# Substitutions in a minibinder against an ArsR family regulator

The target was an ArsR family transcriptional regulator from Pseudomonadota.

Target sequence: MSRSLQHPTRDQIDLPMVLDCLSDPTRLAIVYTLAQHERAATELCCGDFNALSGKSNLAYHFAKLRESGLMLTRIVGTNRLMKLRREDLDARFPGLLDAVIKSAARDAKRLQIPDVETVGAG

Starting binder: MSREEFLRILRRFYRLLGEAAYELFRVIVRLFKGEPPEDARNFFRALKDFLEEYGIDPSEFPGFDDRNV

A model of the two together, with the target as the first chain:
């Protein structure tokens, strides 16, 4: 699968890479936000995260998230939609994603994780 | 991964999450060493042992209840 969007297979997802990726405040905030919208009727797109960082800096963070296996990016029309690779992460590292989200939620204010405007959720 | 890289990751998570990293550290111990104790006091002892196995001084993470160390 050598398309323009490179994603590791489930078996290629590496624990140290995932942990290193998540140990950044911007990427942790992105993951937390994606988790809060996992059950929303619409998926988040790149523009929904503009408050976190500048556009080119976000592209770097999104690439890191995709390359680590934390995030799946899909192209639908002109939109790049993003979601957590929950099924793969839960299969590879049971409990890890939920622990990260739970820890981030307990200290979201101290982390200065910005509120992302609702984008069709709920 | 190297001990230095692992330590750097743990320090960054602690800086980001402080004591809220408890659940994350608990999962990391499980993934590396097997199921940790459910009791909090016994878990902090296991975490201390895990950190020392990697050559990491547990006092680098004081928010994890120094009184149990």
């Amino acid at each position: 699968m050598s398309r323009s969007l490179q994603h590791p297979t489930r078996d290629q997802i590496d624990l140290p890479m995932v942990l290193d990726c998540l140990s950044d405040p911007t990427r942790l905030a992105i993951v937390y936000t994606l988790a809060q919208h996992e059950r929303a009727a619409t998926e988040l797109c790149c523009g929904d995260f503009n408050a976190l960082s500048g556009k080119s800096n976000l592209a770097y963070h999104f690439a890191k998230l995709r390359e680590s296996g934390l995030m799946l990016t899909r192209i639908v029309g002109t939109n790049r939609l993003m979601k957590l690779r929950r099924e793969d992460l839960d299969a590879r590292f049971p409990g890890l994603l939920d622990a990260v989200i739970k820890s981030a939620a307990r200290d979201a204010k101290r982390l200065q994780i910005p509120d992302v405007e609702t984008v069709g959720a709920g | 991964m190297s001990r230095e890289e692992f330590l750097r990751i743990l320090r960054r998570f602690y800086r980001l999450l402080g004591e809220a990293a408890y659940e994350l550290f608990r999962v990391i111990v499980r993934l590396f060493k097997g199921e940790p104790p459910e009791d909090a006091r016994n878990f902090f002892r296991a975490l201390k042992d895990f950190l020392e196995e990697y050559g990491i001084d547990p006092s680098e993470f004081p928010g994890f209840d120094d009184r149990n160390v």

All structures and binding effects described here were predicted by computation rather than measured.

## I9R+A21Q

The binder with I9R+A21Q was predicted to fall far short of the starting design and could not be placed reliably. Binder Ile9, in helix 1, had rested against target Leu19 and Asp20, while Ala21 only grazed target Ser103. Arginine may have spoiled a hydrophobic contact. The start remained the working design, which changed only when a candidate improved on it.

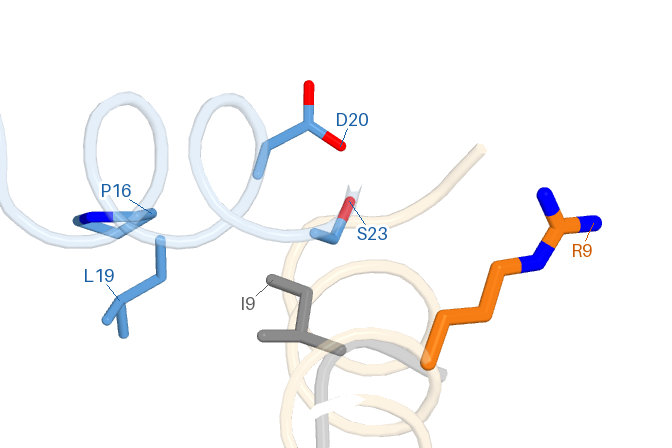
I9R near target Leu19 and Asp20, with the old side chain gray, the new one orange and target residues blue. Dashes in these pictures mark polar contacts in a single prediction; the text goes by what most predictions agree on, which may be fewer bonds.

## I9F+E23Q+R30Y

With I9F+E23Q+R30Y engineered in, the target was expected to find the binder a far looser partner. No dependable complex emerged. Besides enlarging residue 9, this candidate replaced Glu23, which touched target Lys102, and Arg30, which hydrogen-bonded to the backbone of target Pro94. Any of the three could have mattered.

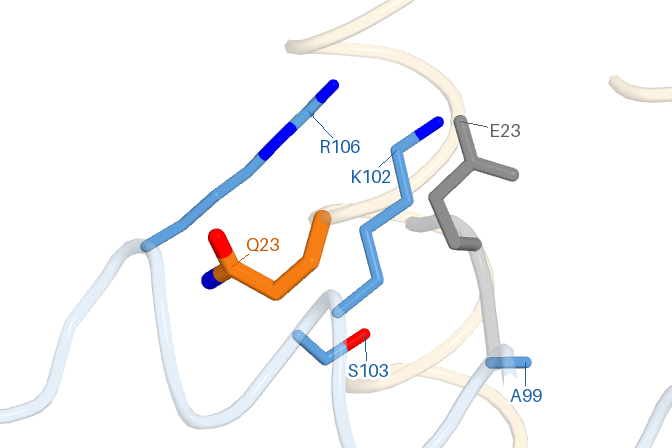
E23Q overlaid on the earlier pose, near target Ala99 and Lys102.

## L17H+A21S

By the model's reckoning, the L17H+A21S variant was a weaker binder than the working design. Binder Leu17 had nestled among target Leu28, Ser103 and Leu111. Histidine kept only Leu28 and added a hydrogen bond to target Leu22's backbone, while binder Ala20 lost its own to Ser103. Ser21 made no lasting contact. The new bond apparently did not repay these losses.

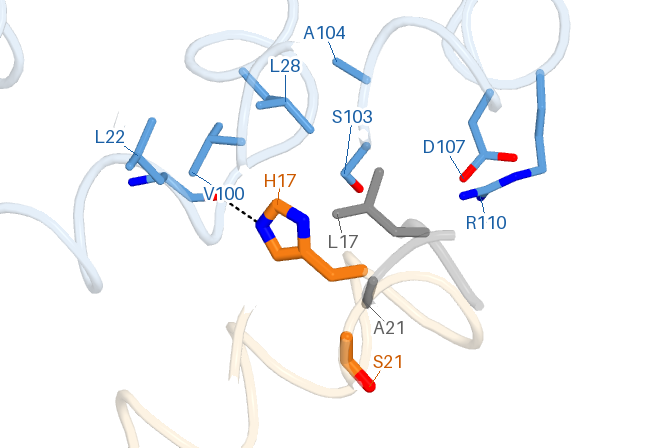
L17H+A21S beside target Leu22, Leu28 and Ser103.

## R15K+L17D

Carrying R15K+L17D, the binder was predicted to bind much less readily, and its placement became uncertain. Binder Arg15 had only brushed target Arg110, and lysine preserved its charge. Aspartate is the likelier culprit, since burying a carboxylate near target Leu28 and Leu111 would be costly.

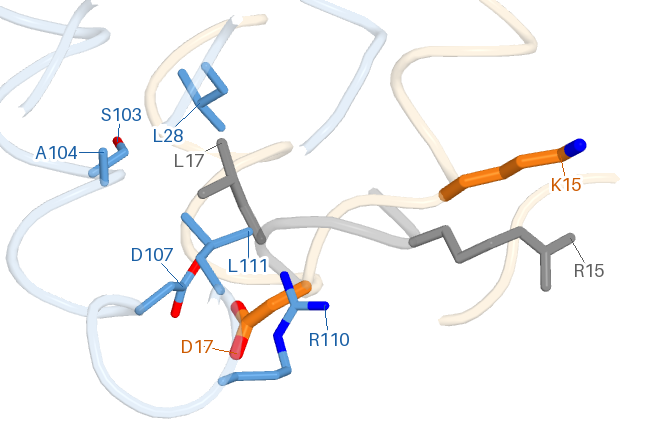
R15K+L17D with target Leu28, Arg110 and Leu111.

## I28L+D66E

For the I28L+D66E variant, the computed strength of binding grew, and both substitutions were carried forward. Binder residue 28, in helix 2, met target Leu19 before and after, while loop residue 66 never held a contact. Leucine's different branching may have fitted better, but the contacts do not explain the gain.

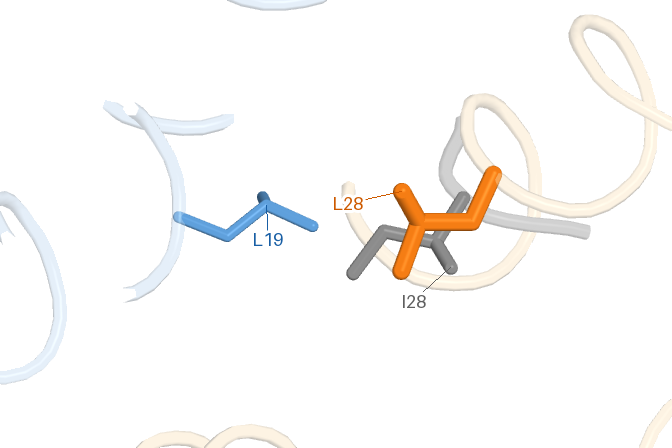
I28L against target Leu19.

## E5R+L17F+V29I

The binder with E5R+L17F+V29I underperformed the working design in the prediction. Arg5 formed a salt bridge with target Asp20, Phe17 additionally reached target Ala104, and residue 29 stayed unengaged. However, binder Leu16 lost target Leu28 and Leu111, and Ala20 lost target Arg106. The ring may have displaced its neighbours in this setting.

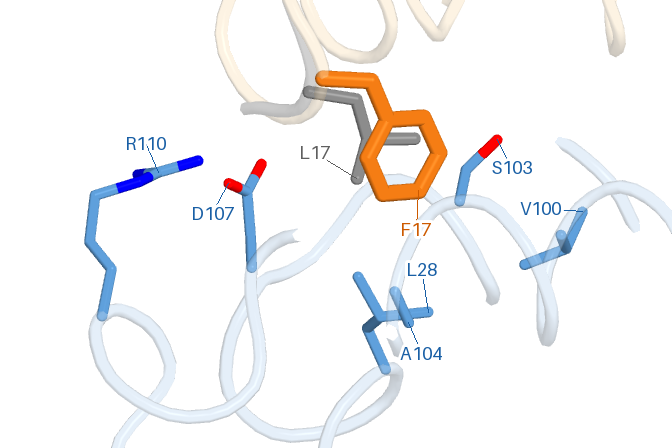
L17F among target Leu28, Ser103 and Ala104.

## F13W+L17A+V24 substitution L24V

Once F13W+L17A+L24V was introduced, the target was predicted to find the binder a tighter partner. Trp13 gave up target Leu19 but reached target Leu28 and Val100, while the small Ala17 largely withdrew. Val24 settled against target Ala99 and Val100, which leucine had only skimmed. Bulk seems to have been usefully redistributed, and all three entered the working design.

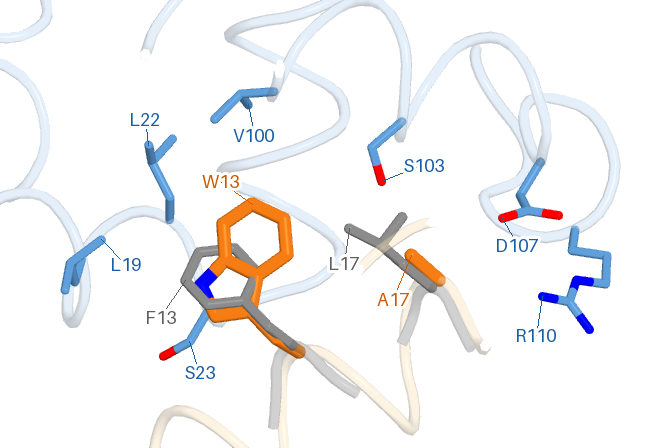
F13W+L17A with target Leu22, Ser23, Val100 and Ser103.

## G18W+E23H

The model rated the G18W+E23H variant a much weaker binder and found no convincing arrangement. Binder Gly18 had made no stable contact, and Glu23 only marginal ones, so lost contacts explain little. The loop between helices 1 and 2 may need glycine's backbone freedom.

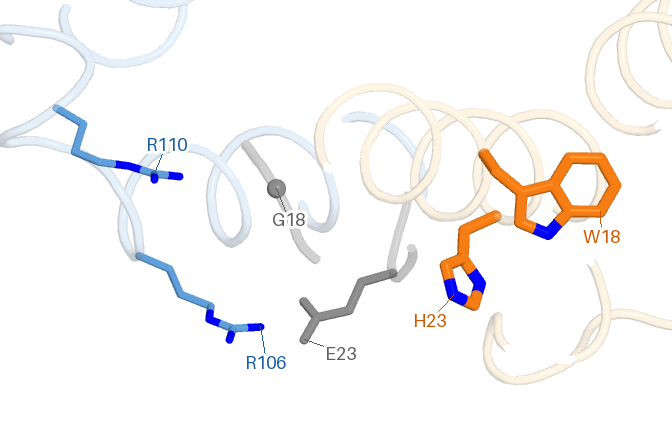
G18W+E23H overlaid on the earlier pose, near target Arg106 and Arg110.

## I9L+F32W

Given I9L+F32W, the binder was expected to engage the target far less readily. Leu9 kept target Asp20 but lost Leu19. Trp32 held none of phenylalanine's contacts with target Leu15, Pro16 and Leu19, and neighbouring binder Leu31 lost packing too. Shape appeared to matter here as well as hydrophobicity.

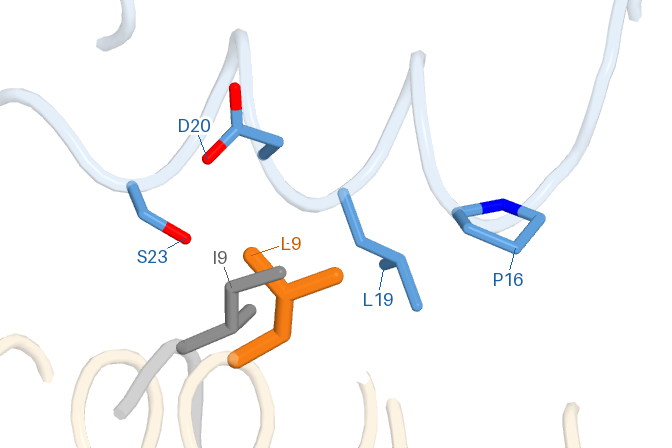
I9L beside target Leu19 and Asp20.

## A17L+V24L

For the A17L+V24L variant, modelled binding strength shrank sharply. Leu17 regained target Leu28, but Leu24 made only glancing contacts, and binder Leu31 lost target Leu15 and Leu96. Restoring both leucines beside the bulky Trp13 probably overfilled the interface.

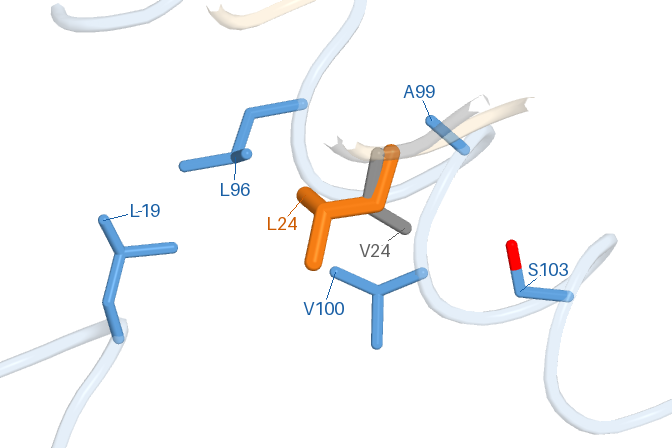
V24L near target Leu96, Ala99 and Val100.

## M1Y+A20Q+F32Y

The binder with M1Y+A20Q+F32Y was predicted to trail the working design. Tyr1 added target Met17, and Gln20 kept alanine's partners. Tyr32 retained target Leu15 but lost Pro16 and Leu19, suggesting that its hydroxyl suited this nonpolar patch poorly.

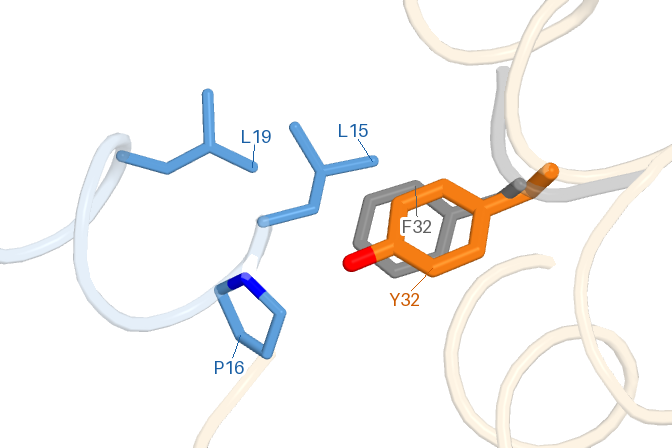
F32Y with target Leu15, Pro16 and Leu19.

## L28Y+D39E

With L28Y+D39E built in, the binder was expected to be a much looser partner, and its position was unresolved. Binder Leu28 had lain against target Leu19, where tyrosine may not fit. Binder Asp39, in helix 3, had sat near target Asp14, and glutamate kept the potentially repulsive charge.

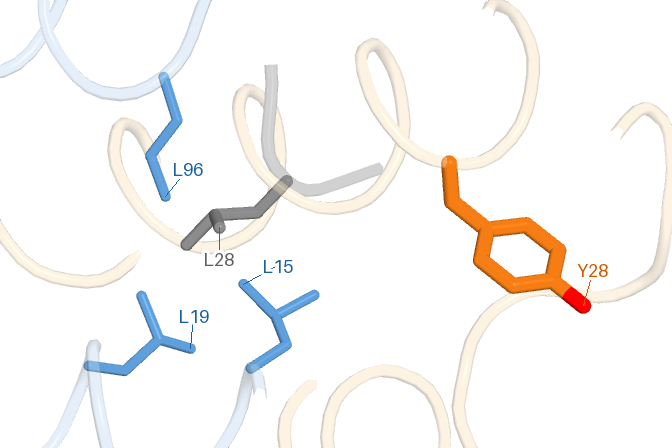
L28Y overlaid on the earlier pose, near target Leu15, Leu19 and Leu96.

## W13Y+A21Q

By the model's estimate, the W13Y+A21Q variant was a far weaker binder, with no trustworthy placement. Binder Trp13 had contacted target Leu22, Ser23, Leu28 and Val100, a mostly nonpolar setting for a hydroxyl. A21Q had also appeared in an earlier large loss, so either could have been responsible.

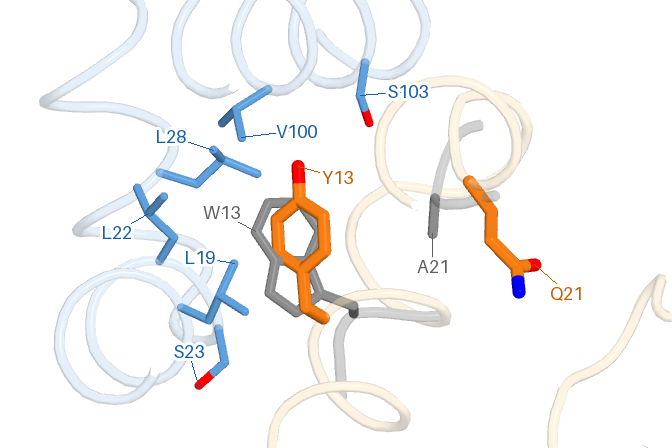
W13Y+A21Q with target Leu22, Leu28, Val100 and Ser103.

## E5R+W13F

Bearing E5R+W13F, the binder was predicted to bind more readily, and it became the working design. Glu5 had lacked a steady partner, whereas Arg5 paired with target Asp20. Phe13 kept target Leu22 and Ser23 but released Leu28 and Val100. The salt bridge plausibly helped, although it had not rescued E5R+L17F+V29I and was never tested alone.

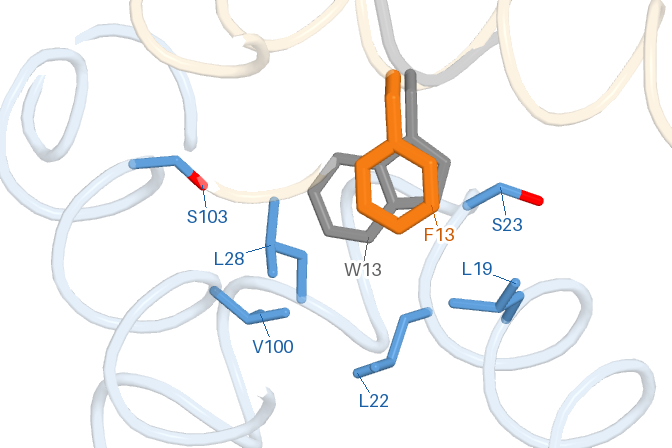
W13F among target Leu22, Ser23, Leu28 and Val100.

## R12I+F13P

For the R12I+F13P variant, predicted binding strength fell steeply, leaving no reliable complex. Both original residues had leaned on target Ser23, and Phe13 also on target Leu22. Proline lacks the amide hydrogen that a helix needs, so it probably distorted helix 1 as well as removing the aromatic ring.

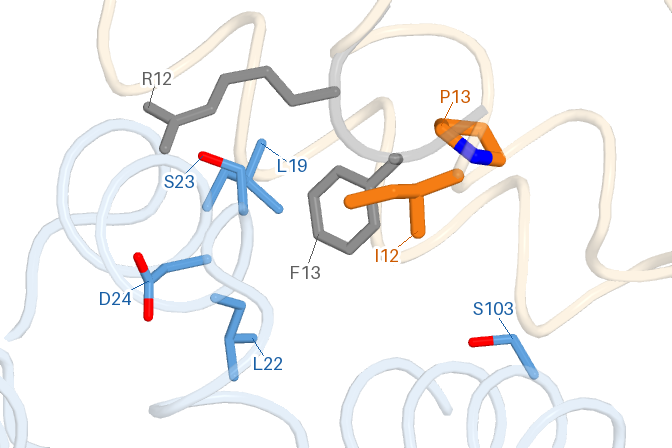
R12I+F13P overlaid on the earlier pose, near target Leu22 and Ser23.

## A20L+E23D

The binder with A20L+E23D greatly underperformed the working design in the model, with no clear binding position. Ala20 had sat against target Ser103 and Arg106, where branched leucine may be awkward. Glu23 had formed a salt bridge with target Lys102, which the shorter aspartate might not reach.

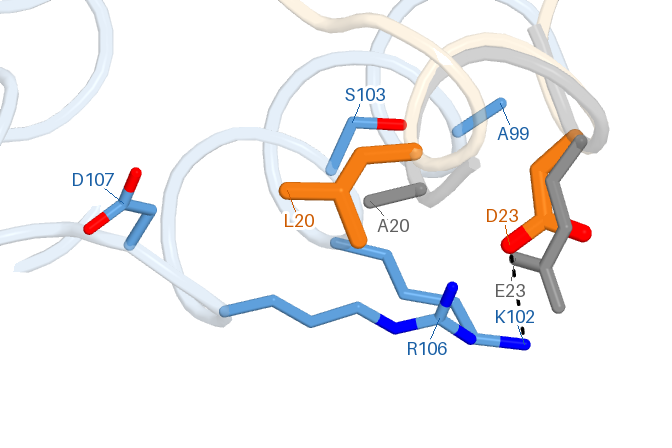
A20L+E23D beside target Lys102, Ser103 and Arg106.

## L16E+L28V+L31W

After L16E+L28V+L31W, the target was predicted to find the binder a far looser partner. Glu16 kept target Pro25 and paired with Arg110, but also approached the target's negative Asp107. Val28 still met target Leu19. Trp31 gained a hydrogen bond to target Arg92's backbone but lost Leu96, while binder Phe32 lost target Leu19. New polar bonds seemingly could not offset repulsion and poorer packing.

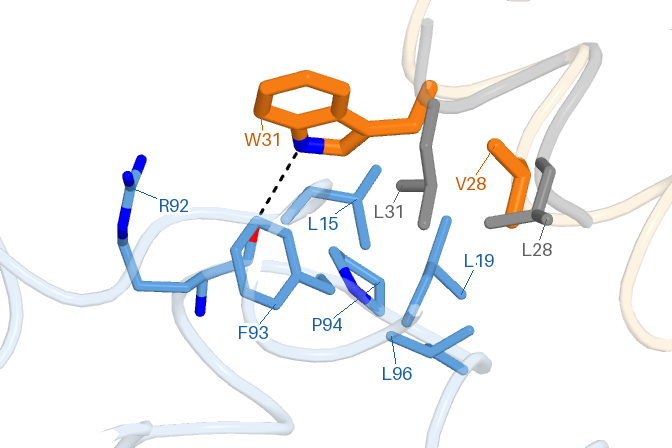
L28V+L31W with target Leu15, Leu19, Arg92 and Phe93.

## A17F+G34D+R45E

By the model's reckoning, the A17F+G34D+R45E variant was about as good a binder as the working design, and it was not adopted. Phe17 added target Leu28 and Ala104, while binder residues 34 and 45 stayed unengaged. With Phe13 and the smaller Val24, there may have been room for the ring, but extra contacts brought no net benefit.

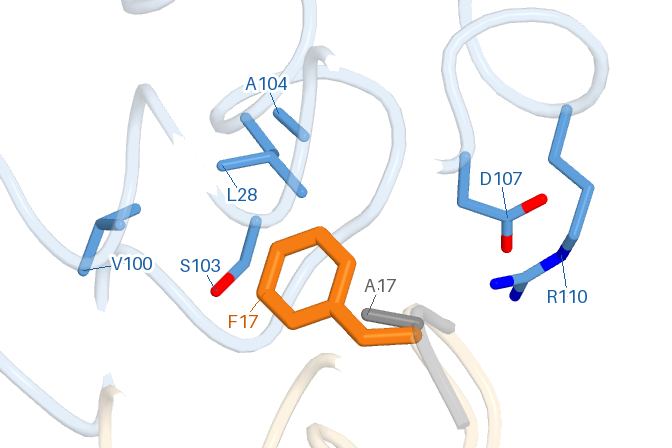
A17F among target Leu28, Ser103 and Ala104.

## R5N+V24R+D39S

With R5N+V24R+D39S, the binder was expected to bind far less readily and could not be docked with confidence. Asn5 removed the charge that had paired with target Asp20, and Arg24 put a long, charged chain where valine had met target Ala99 and Val100. These costs probably outweighed any relief from removing the acid near target Asp14.

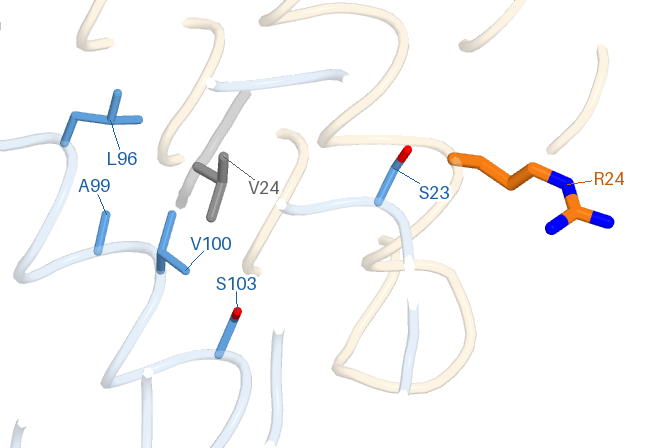
V24R overlaid on the earlier pose, near target Ala99 and Val100.

## The final design and what the target favors

The best design came from the E5R+W13F candidate and was predicted to bind far better than the start. With residue 13 back to phenylalanine, its net changes were E5R+L17A+L24V+I28L+D66E.

Final binder: MSRERFLRILRRFYRLAGEAAYEVFRVLVRLFKGEPPEDARNFFRALKDFLEEYGIDPSEFPGFDERNV

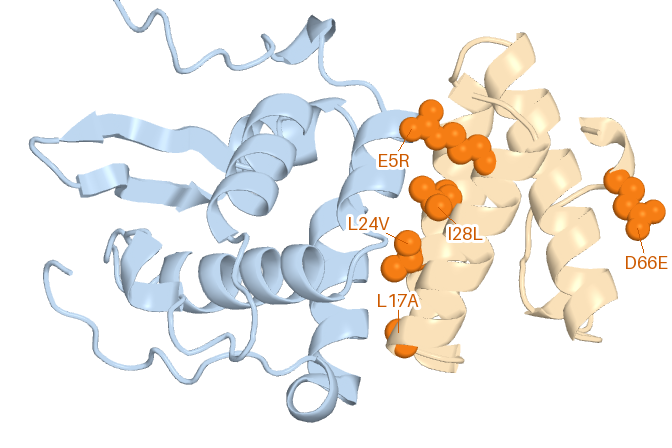
The final complex, with the target pale blue, the binder pale orange and side chains that differ from the start as orange spheres.

The predictions favor a closely fitted hydrophobic face on the binder's first two helices. In helix 1, Ile9 and Phe13 cover target Leu19, Leu22 and Ser23, and Leu16 meets target Pro25. In helix 2, a compact Val24 suits target Ala99 and Val100, while Leu28, Leu31 and Phe32 cover the patch around target Leu15, Leu19 and Leu96. Alanines at binder positions 17 and 20 suit target Ser103, although the room at 17 appears to depend on residues 13 and 24. Around this face, the favored polar links join binder Arg5 to target Asp20, Glu23 to target Lys102, and Arg30 to target Pro94's backbone.

The predictions disfavor charge at binder positions 9, 17 and 24, larger aromatics at 28, 31 and 32, proline in helix 1, tryptophan in place of Gly18, and bulk at 13, 17 and 24 all at once. Because substitutions were tested in groups, these preferences for single positions remain inferences.